User: The target is methylated-DNA--[protein]-cysteine S-methyltransferase from an Omnitrophica bacterium, and the binder is a 67-residue minibinder.

Target sequence: MKKGIKSKISRGKVIKQRKISLNIDKNIDIIMQKLNKLTLFEKKVLLAACKIKPGRLRTYKWIAQRIGHPRAQRAAGQALKKNPLPLLIPCHRVVASRGKTGGFSLGVDLKKKLICLEKDFFRDSK

Starting binder: PSEEEKKEAIKETLELFKNLSPEELGELMSIVPEEVLGASPEDSKEYGEFYKKYGPKMMKKWEKALQ

Structure prediction before any mutation:
Amino acid sequence: MKKGIKSKISRGKVIKQRKISLNIDKNIDIIMQKLNKLTLFEKKVLLAACKIKPGRLRTYKWIAQRIGHPRAQRAAGQALKKNPLPLLIPCHRVVASRGKTGGFSLGVDLKKKLICLEKDFFRDSK
Amino acid sequence: PSEEEKKEAIKETLELFKNLSPEELGELMSIVPEEVLGASPEDSKEYGEFYKKYGPKMMKKWEKALQ
Repeated sequence: MKKGIKSKISRGKVIKQRKISLNIDKNIDIIMQKLNKLTLFEKKVLLAACKIKPGRLRTYKWIAQRIGHPRAQRAAGQALKKNPLPLLIPCHRVVASRGKTGGFSLGVDLKKKLICLEKDFFRDSK
Repeated sequence: PSEEEKKEAIKETLELFKNLSPEELGELMSIVPEEVLGASPEDSKEYGEFYKKYGPKMMKKWEKALQ
């Protein structure tokens, strides 16, 4: 029967061209709902953070420079605070230069734990 | 956001990946940077391969750090 020409293949749109396990479709939807509220600038900041490998750290200034807005380090910090998916998007790997906050801020303990655990996990054991 | 709100967001993130196989986690982590954050296909594939290889053990350590 040819109703299948499914004229309307997509009442939404064809959004994936790759094979996708059925088990992750709902996870993708939830993640997209959380991230689609972000502005383009905020998404660029989070994407730059994703390039920081575990065990490594970068500064807010580095993020701002990488996204082409070298004087926007405070705005980059605000965008990182809006990260709805910590760990997955590793905002904890972005720090202030020299730790000039005096050695603490809210969340410093957990942030330090995550940083240390990632360094230990990927410590060179050659 | 407060520290408790950040801890809650971390727990929610871990729940999204709980019970995913390494292959499913890698697949998920190759899609999000490309489709949602605008990463290149090459960077997204690299990100997914990293989480397929290291993600499950790293997630266990992240869960322990929350205690």

How does this design sit?

Advisor: The structures and binding changes discussed here are computed predictions, not observations. The binder lays three helices against a largely hydrophobic surface. Helix 1 runs along the target's Pro86–Leu88 loop, helix 2 covers target Ile24, Ile28, Ile31 and Leu35, and helix 3 reaches target Leu114, Phe121 and Phe122. Each candidate is compared with the template, the best design so far.

User: Binder Pro56, in helix 3, has no steady target contact. Is the effect of Pro56Lys on affinity positive, negative or null?

Advisor: Null, as predicted, so the template stays. Lysine generally suits a helix better than proline, but it finds no steady partner either.

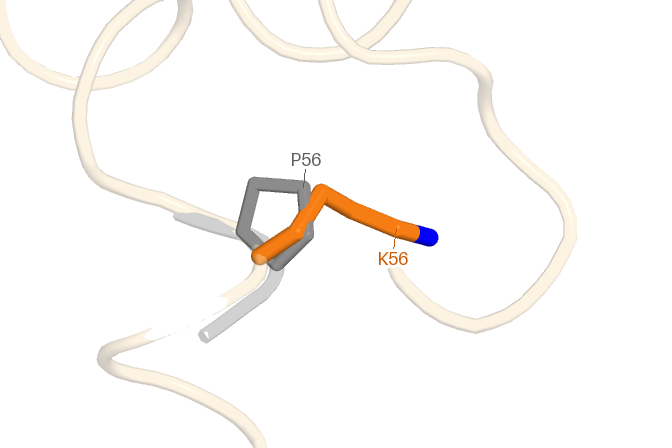
Pro56Lys, with no target residue near enough to draw; close-ups show old side chains in gray, new ones in orange and target residues in blue. In every panel, a dashed line is a polar contact in that particular model; a bond that most other predictions lack is treated as absent in the text.

User: Binder Leu37 rests on target Lys43 and Leu47, and binder Tyr54 on target Phe121 and Phe122. Does Leu37Glu/Tyr54Arg improve complementarity?

Advisor: No, predicted binding worsens, and the pair is dropped. Glu37 only grazes target Leu40 and Lys44, while Arg54 keeps just Phe122. Charged groups probably suit these hydrophobic patches poorly, though either substitution could be responsible.

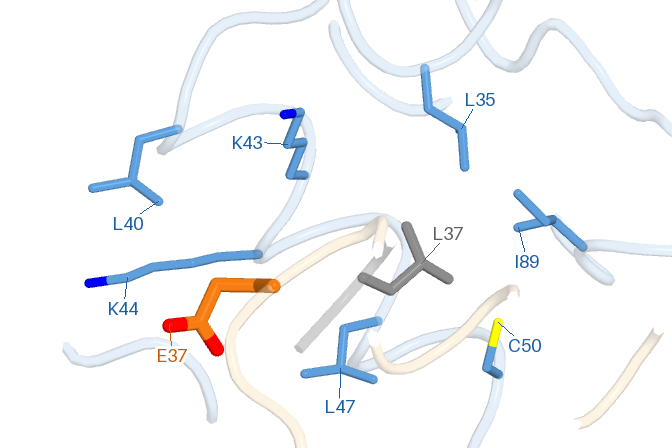
Leu37Glu beside target Leu40, Lys43, Lys44 and Leu47.

User: Binder Trp62 touches target Leu87 and Leu114 and hydrogen-bonds to Glu118. Does binding get worse or better with Trp62Tyr?

Advisor: Better, the prediction says, and this becomes the template. Tyr62 keeps those interactions and also packs against target Leu117 and Glu118. A side chain less bulky than tryptophan may settle more easily among the leucines.

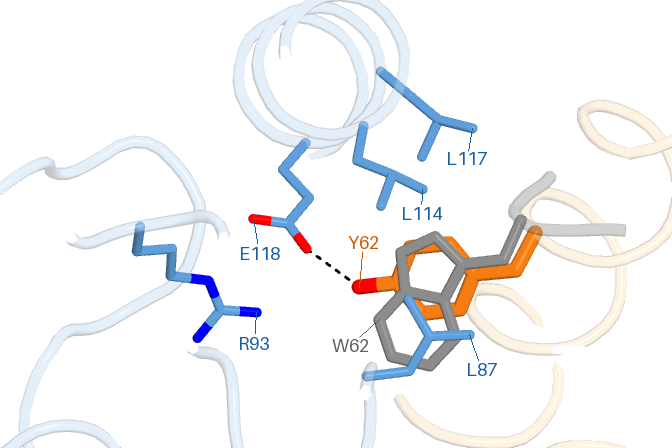
Trp62Tyr with target Leu87, Leu114, Leu117 and Glu118.

User: Binder Leu16 touches target Ile30 and Ile31, and its backbone hydrogen-bonds to Asn27. Binder Glu24 hydrogen-bonds to target Ser21 and lies against Ile24. Does Leu16Trp/Glu24Leu bind less or more avidly than the template?

Advisor: Far less avidly in the prediction, so it is discarded. The variant has no reliable placement on the target, leaving no new contacts to interpret. Crowding by tryptophan and loss of glutamate's hydrogen bond are both plausible causes.

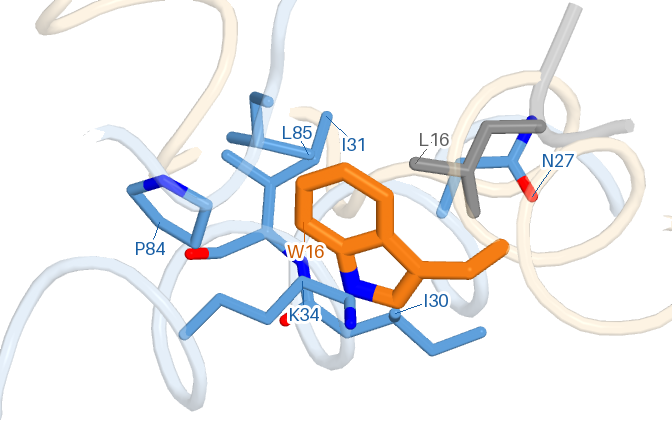
Leu16Trp laid onto the earlier design's pose, near target Asn27, Ile30 and Ile31.

User: Take binder Glu24 alone, with its contacts to target Ser21 and Ile24. Which way does Glu24Val move affinity?

Advisor: The predicted effect is negative, so Glu24 stays. Valine still touches target Ile24 but cannot make the Ser21 hydrogen bond, and binder Thr13 loses its bond to the target's Pro86 backbone. This edge seems to prefer a polar side chain like glutamate.

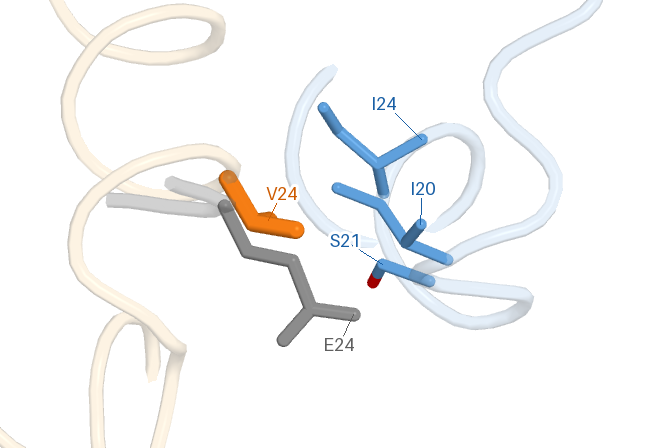
Glu24Val near target Ile20, Ser21 and Ile24.

User: Binder Glu27 lies against target Ile24, and binder Tyr54 against target Phe121 and Phe122. Does Glu27Val/Tyr54Glu improve the fit?

Advisor: No, modelled binding worsens, and neither is kept. Val27 retains target Ile24, but Glu54 merely brushes Phe121, and the binder's contacts with target Arg18 disappear. Both charged replacements of Tyr54 give up aromatic packing, which suggests its ring matters, although neither occurs alone.

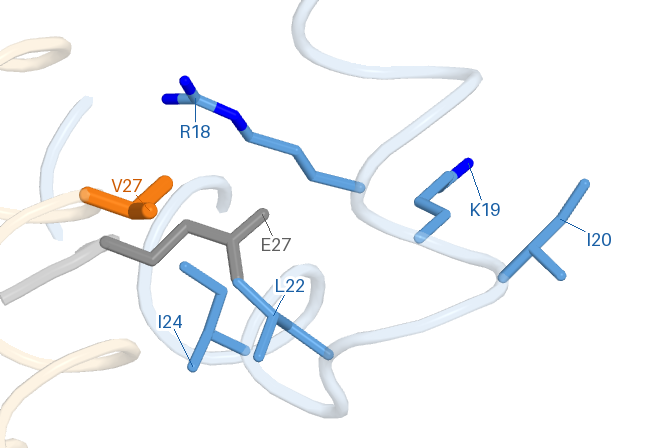
Glu27Val near target Arg18, Ile20 and Ile24.

User: Binder Lys6 has no steady partner, and binder Val36 touches target Leu35. Is binding worse or better with Lys6Tyr/Val36Ala?

Advisor: Most likely better, by prediction, and both enter the template. Tyr6 packs against target Pro86, Leu106 and Leu110, while Ala36 touches Met32 as well as Leu35. The ring plausibly covers an unused hydrophobic patch, and alanine may let helix 2 sit closer. This pair alone cannot divide the credit.

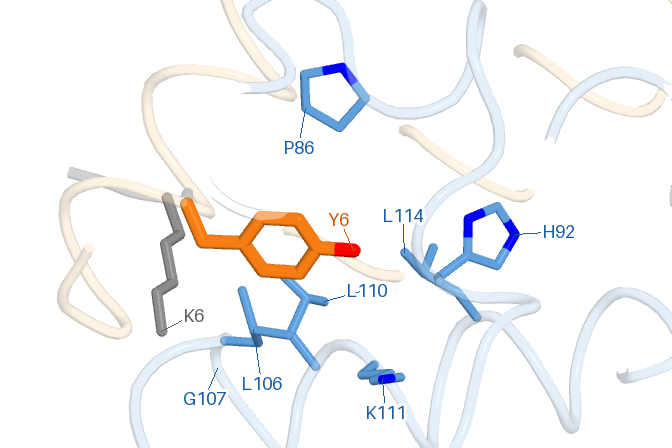
Lys6Tyr with target Pro86, Leu106 and Leu110.

User: Binder Glu24 now hydrogen-bonds to target Ser21 and Asn23 and touches Ile24, while binder Ala39 grazes target Leu47. Is Glu24Lys/Ala39Gly a less or more avid binder?

Advisor: Far less avid, as computed, so the template stands. The binder shifts, putting Lys24 against target Phe121, far from its former partners, and Gly39 has no steady contact. Lost hydrogen bonds or a more flexible binder loop might each unsettle the arrangement.

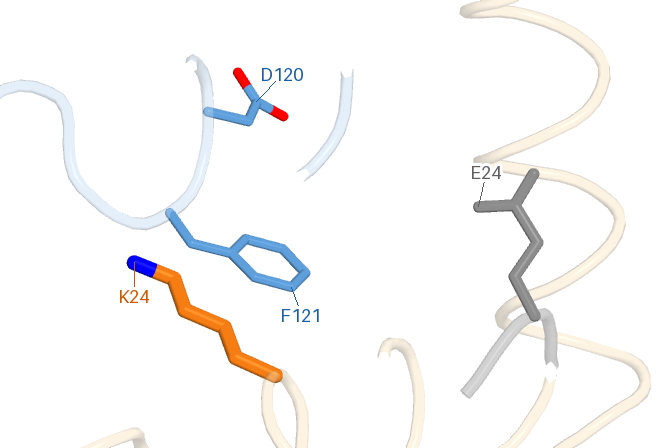
Glu24Lys with the old binder laid onto the new pose, near target Asp120 and Phe121.

User: Binder Tyr6 covers target Pro86, Leu106 and Leu110. Is the effect of Tyr6Gln positive, negative or null?

Advisor: Negative in the prediction, so tyrosine remains. Gln6 only skims target Leu110, and binder Leu66 loses that residue too. This single substitution supports the idea that the ring contributes, presumably by covering hydrophobic surface that glutamine cannot.

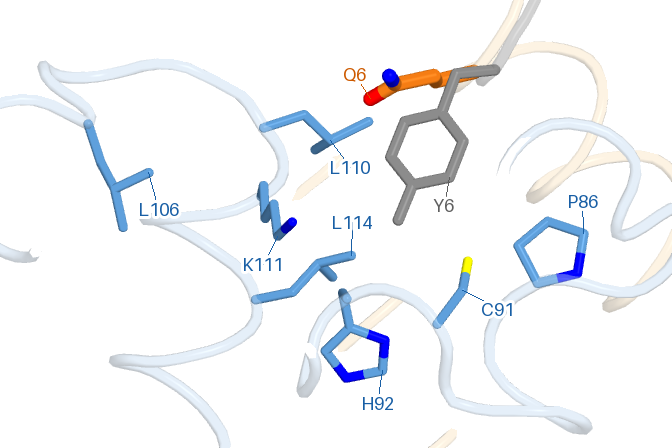
Tyr6Gln with target Pro86, Leu106 and Leu110.

User: Binder Lys7 lightly touches target Leu110, and binder Glu34 forms a salt bridge with target Arg18. Does Lys7Arg/Glu34Tyr improve complementarity?

Advisor: No, predicted binding is about unchanged, and the template stays. Arg7 packs against target Leu110, Tyr34 finds no steady partner, and binder Glu12 loses its salt bridge to target Lys34. Either these bridges are worth little or the added packing offsets them.

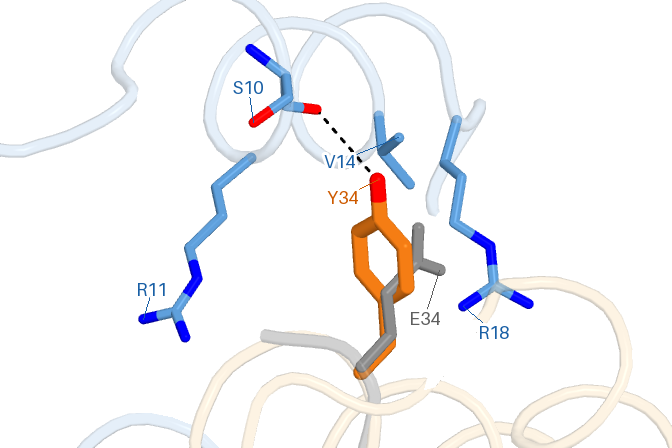
Glu34Tyr near target Arg11, Val14 and Arg18.

User: Binder Val32 touches target Ile31. Binder Tyr62 sits against target Leu87, Leu114 and Leu117 and hydrogen-bonds to Glu118. Does binding get worse or better with Val32Phe/Tyr62Phe?

Advisor: Most likely neither, according to the model, so they are not adopted. Phe32 additionally reaches target Leu88 and Ile89, while Phe62 keeps the leucines but loses Glu118. The hydroxyl may be dispensable, or Phe32 may compensate.

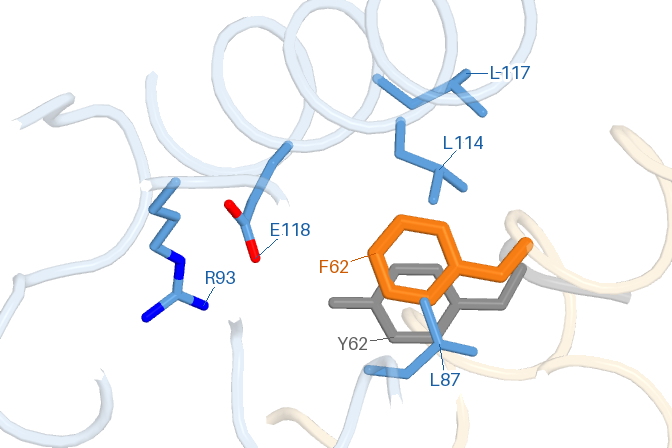
Tyr62Phe with target Leu87, Leu114, Leu117 and Glu118.

User: Binder Ala9 touches target Pro86, and binder Glu12 forms a salt bridge with target Lys34. Does Ala9Arg/Glu12Gln bind less or more avidly?

Advisor: More avidly, the prediction indicates, making this the template. Arg9 hydrogen-bonds to the backbone of target Lys81 and Asn83 and packs along Pro84 and Pro86. Gln12 only brushes target Lys34. Arginine's long chain and hydrogen-bond donors suit a loop with exposed carbonyls, a likely explanation, though the substitutions are not separated.

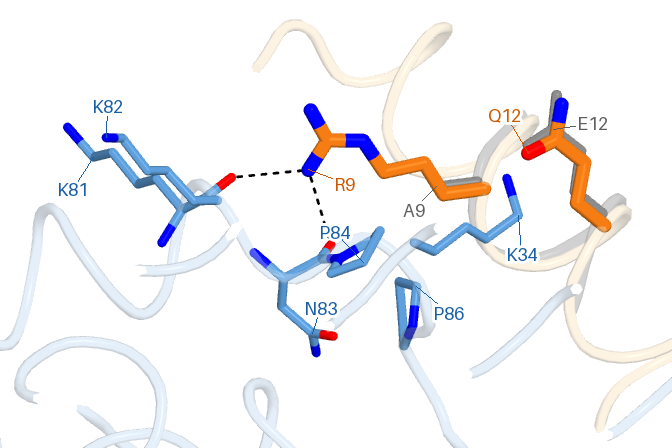
Ala9Arg/Glu12Gln with target Lys34, Lys81, Asn83, Pro84 and Pro86.

User: Binder Pro1 rests on target Lys81, and binder Glu3 skims target Gly107 through Leu110. What effect does Pro1Glu/Glu3Tyr have on affinity?

Advisor: A negative one is predicted, so both are dropped. Tyr3 packs against target Leu106 and Leu110, but Glu1 just grazes Phe104, and binder Arg9 loses its hold on target Lys81 and Pro84. Disturbing that grip may cost more than the new ring gains.

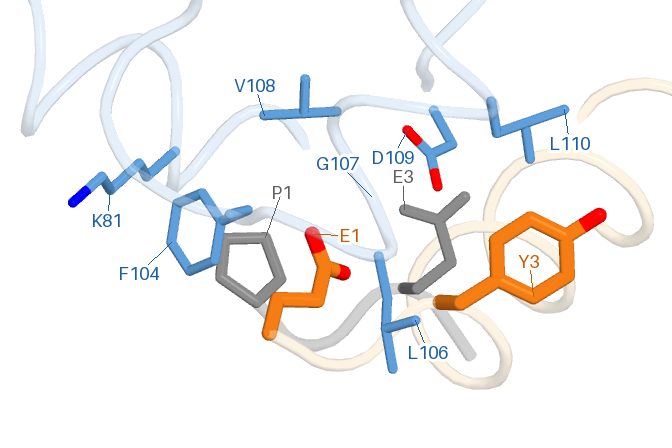
Pro1Glu/Glu3Tyr near target Lys81, Phe104, Leu106 and Leu110.

User: Binder Tyr62 still touches target Leu87, Leu114 and Leu117 and hydrogen-bonds to Glu118. Does Tyr62Ile improve the fit?

Advisor: No, modelled binding is essentially unchanged, and tyrosine stays. Ile62 touches only target Leu87 and Leu114, so neither the ring nor the hydrogen bond appears essential. Tyrosine's advantage over tryptophan may owe more to reduced bulk than to added contacts.

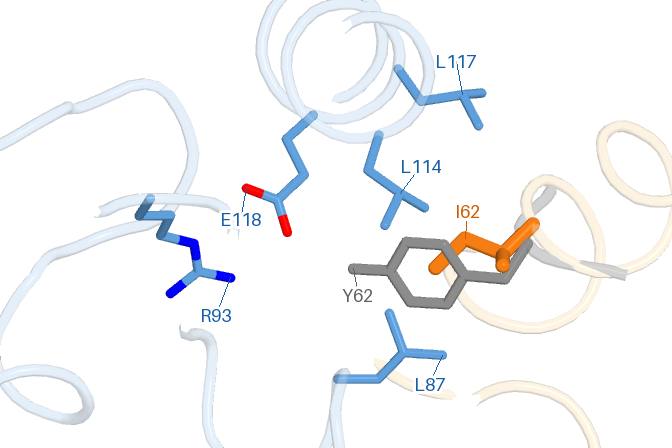
Tyr62Ile with target Leu87, Leu114, Leu117 and Glu118.

User: Binder Glu46 forms a salt bridge with target Lys53. Binder Tyr47 touches target Cys50 and hydrogen-bonds to the Leu88 backbone. Is binding worse or better with Glu46Trp/Tyr47Trp?

Advisor: Probably neither, by prediction, so the template is unchanged. Trp46 lies against target Lys53, while Trp47 hydrogen-bonds to the Cys50 backbone and packs against Cys50 and Lys51. The new interactions apparently make an even trade for the old.

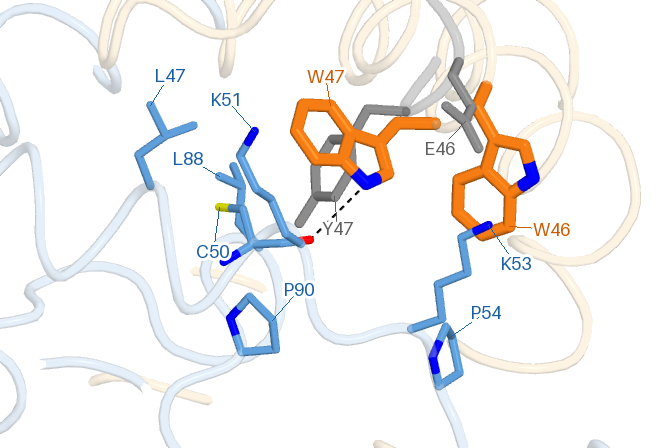
Glu46Trp/Tyr47Trp with target Cys50, Lys51, Lys53 and Leu88.

User: Binder Leu37 nestles among target Lys43, Leu46, Leu47 and Ile89. Does Leu37Tyr bind less or more avidly than the template?

Advisor: Far less avidly, as modelled, so leucine stays. Tyr37 keeps those neighbors and adds target Leu35, but the binder shifts, and its Arg9, Thr13 and Ala36 lose packing. The pocket seems too tight for a ring with a polar tip.

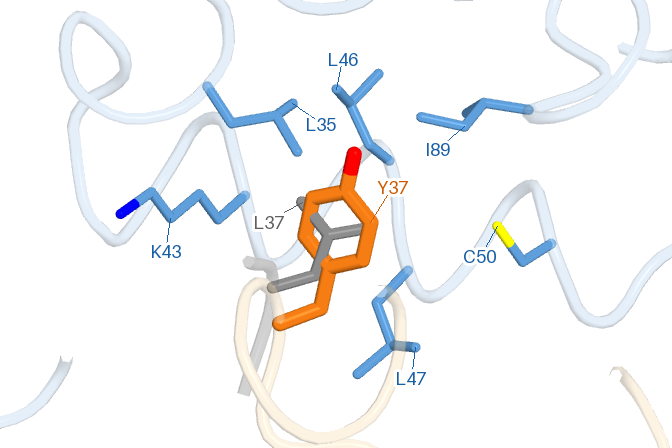
Leu37Tyr among target Leu35, Lys43, Leu46, Leu47 and Ile89.

User: Binder Glu34 currently has no steady contact, and binder Ala36 touches target Met32 and Leu35. Is the effect of Glu34Asp/Ala36Trp positive, negative or null?

Advisor: Strongly negative in the prediction, and the pair is discarded. Asp34 also lacks a steady partner. Trp36 adds target Asn36, but binder Arg9, Thr13 and Ala39 lose packing. Tryptophan's bulk is the likelier cause, although aspartate's poorer helix-forming tendency could contribute.

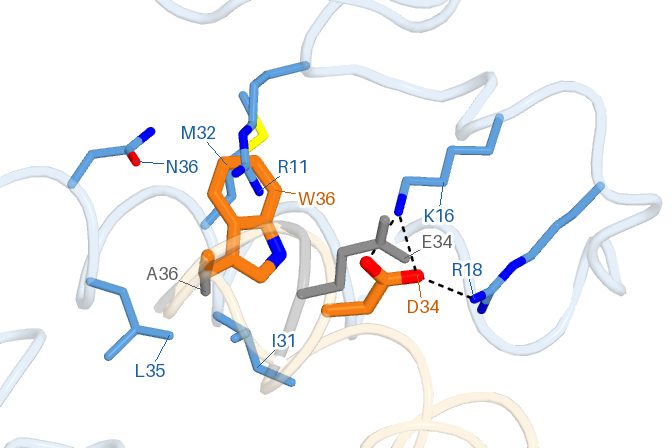
Glu34Asp/Ala36Trp near target Arg18, Met32, Leu35 and Asn36.

User: Which design comes out best overall?

Advisor: The one carrying Lys6Tyr/Ala9Arg/Glu12Gln/Val36Ala/Trp62Tyr. It has a confidently modelled interface and is predicted to bind far better than the start.

Final binder: PSEEEYKERIKQTLELFKNLSPEELGELMSIVPEEALGASPEDSKEYGEFYKKYGPKMMKKYEKALQ

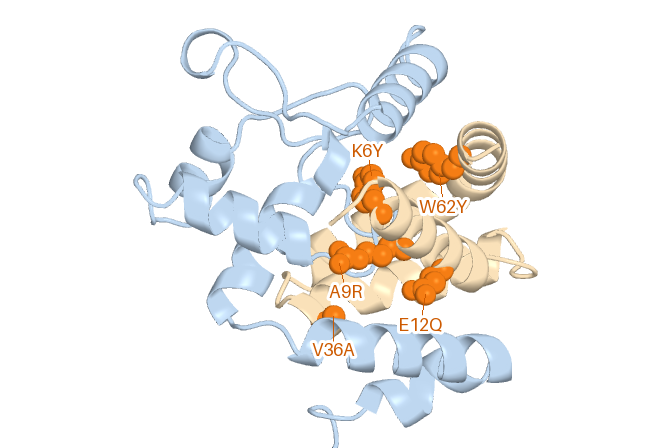
The whole final complex, with the target pale blue, the binder pale orange and side chains that differ from the start as orange spheres.

User: What does this target want from a binder?

Advisor: The predictions favor close hydrophobic packing around the target's Pro86–Ile89 loop and neighboring helices. Binder Ile10, Leu14, Phe17, Leu28, Phe50 and Met58 supply much of it, though they are never varied.

On the binder's helix 1, the favored choices are an aromatic ring at position 6, over target Pro86 and Leu110, and probably arginine at 9, alongside Gln12, to reach the target loop's backbone. On helix 2, they are glutamate at 24, probably a small residue at 36, and leucine at 37. On helix 3, position 54 seems to need its ring against target Phe121 and Phe122, while 62 suits a mostly hydrophobic side chain smaller than tryptophan. Positions 46, 47 and 56 appear more tolerant.

The predictions argue against tyrosine at binder position 37 and replacing Glu24. Less certainly, because those substitutions come in pairs, they also disfavor tryptophan at 16 or 36, charges at 37 or 54, and changes at the binder's N-terminus that loosen Arg9. An added contact seems to help only when the rest of the interface stays seated.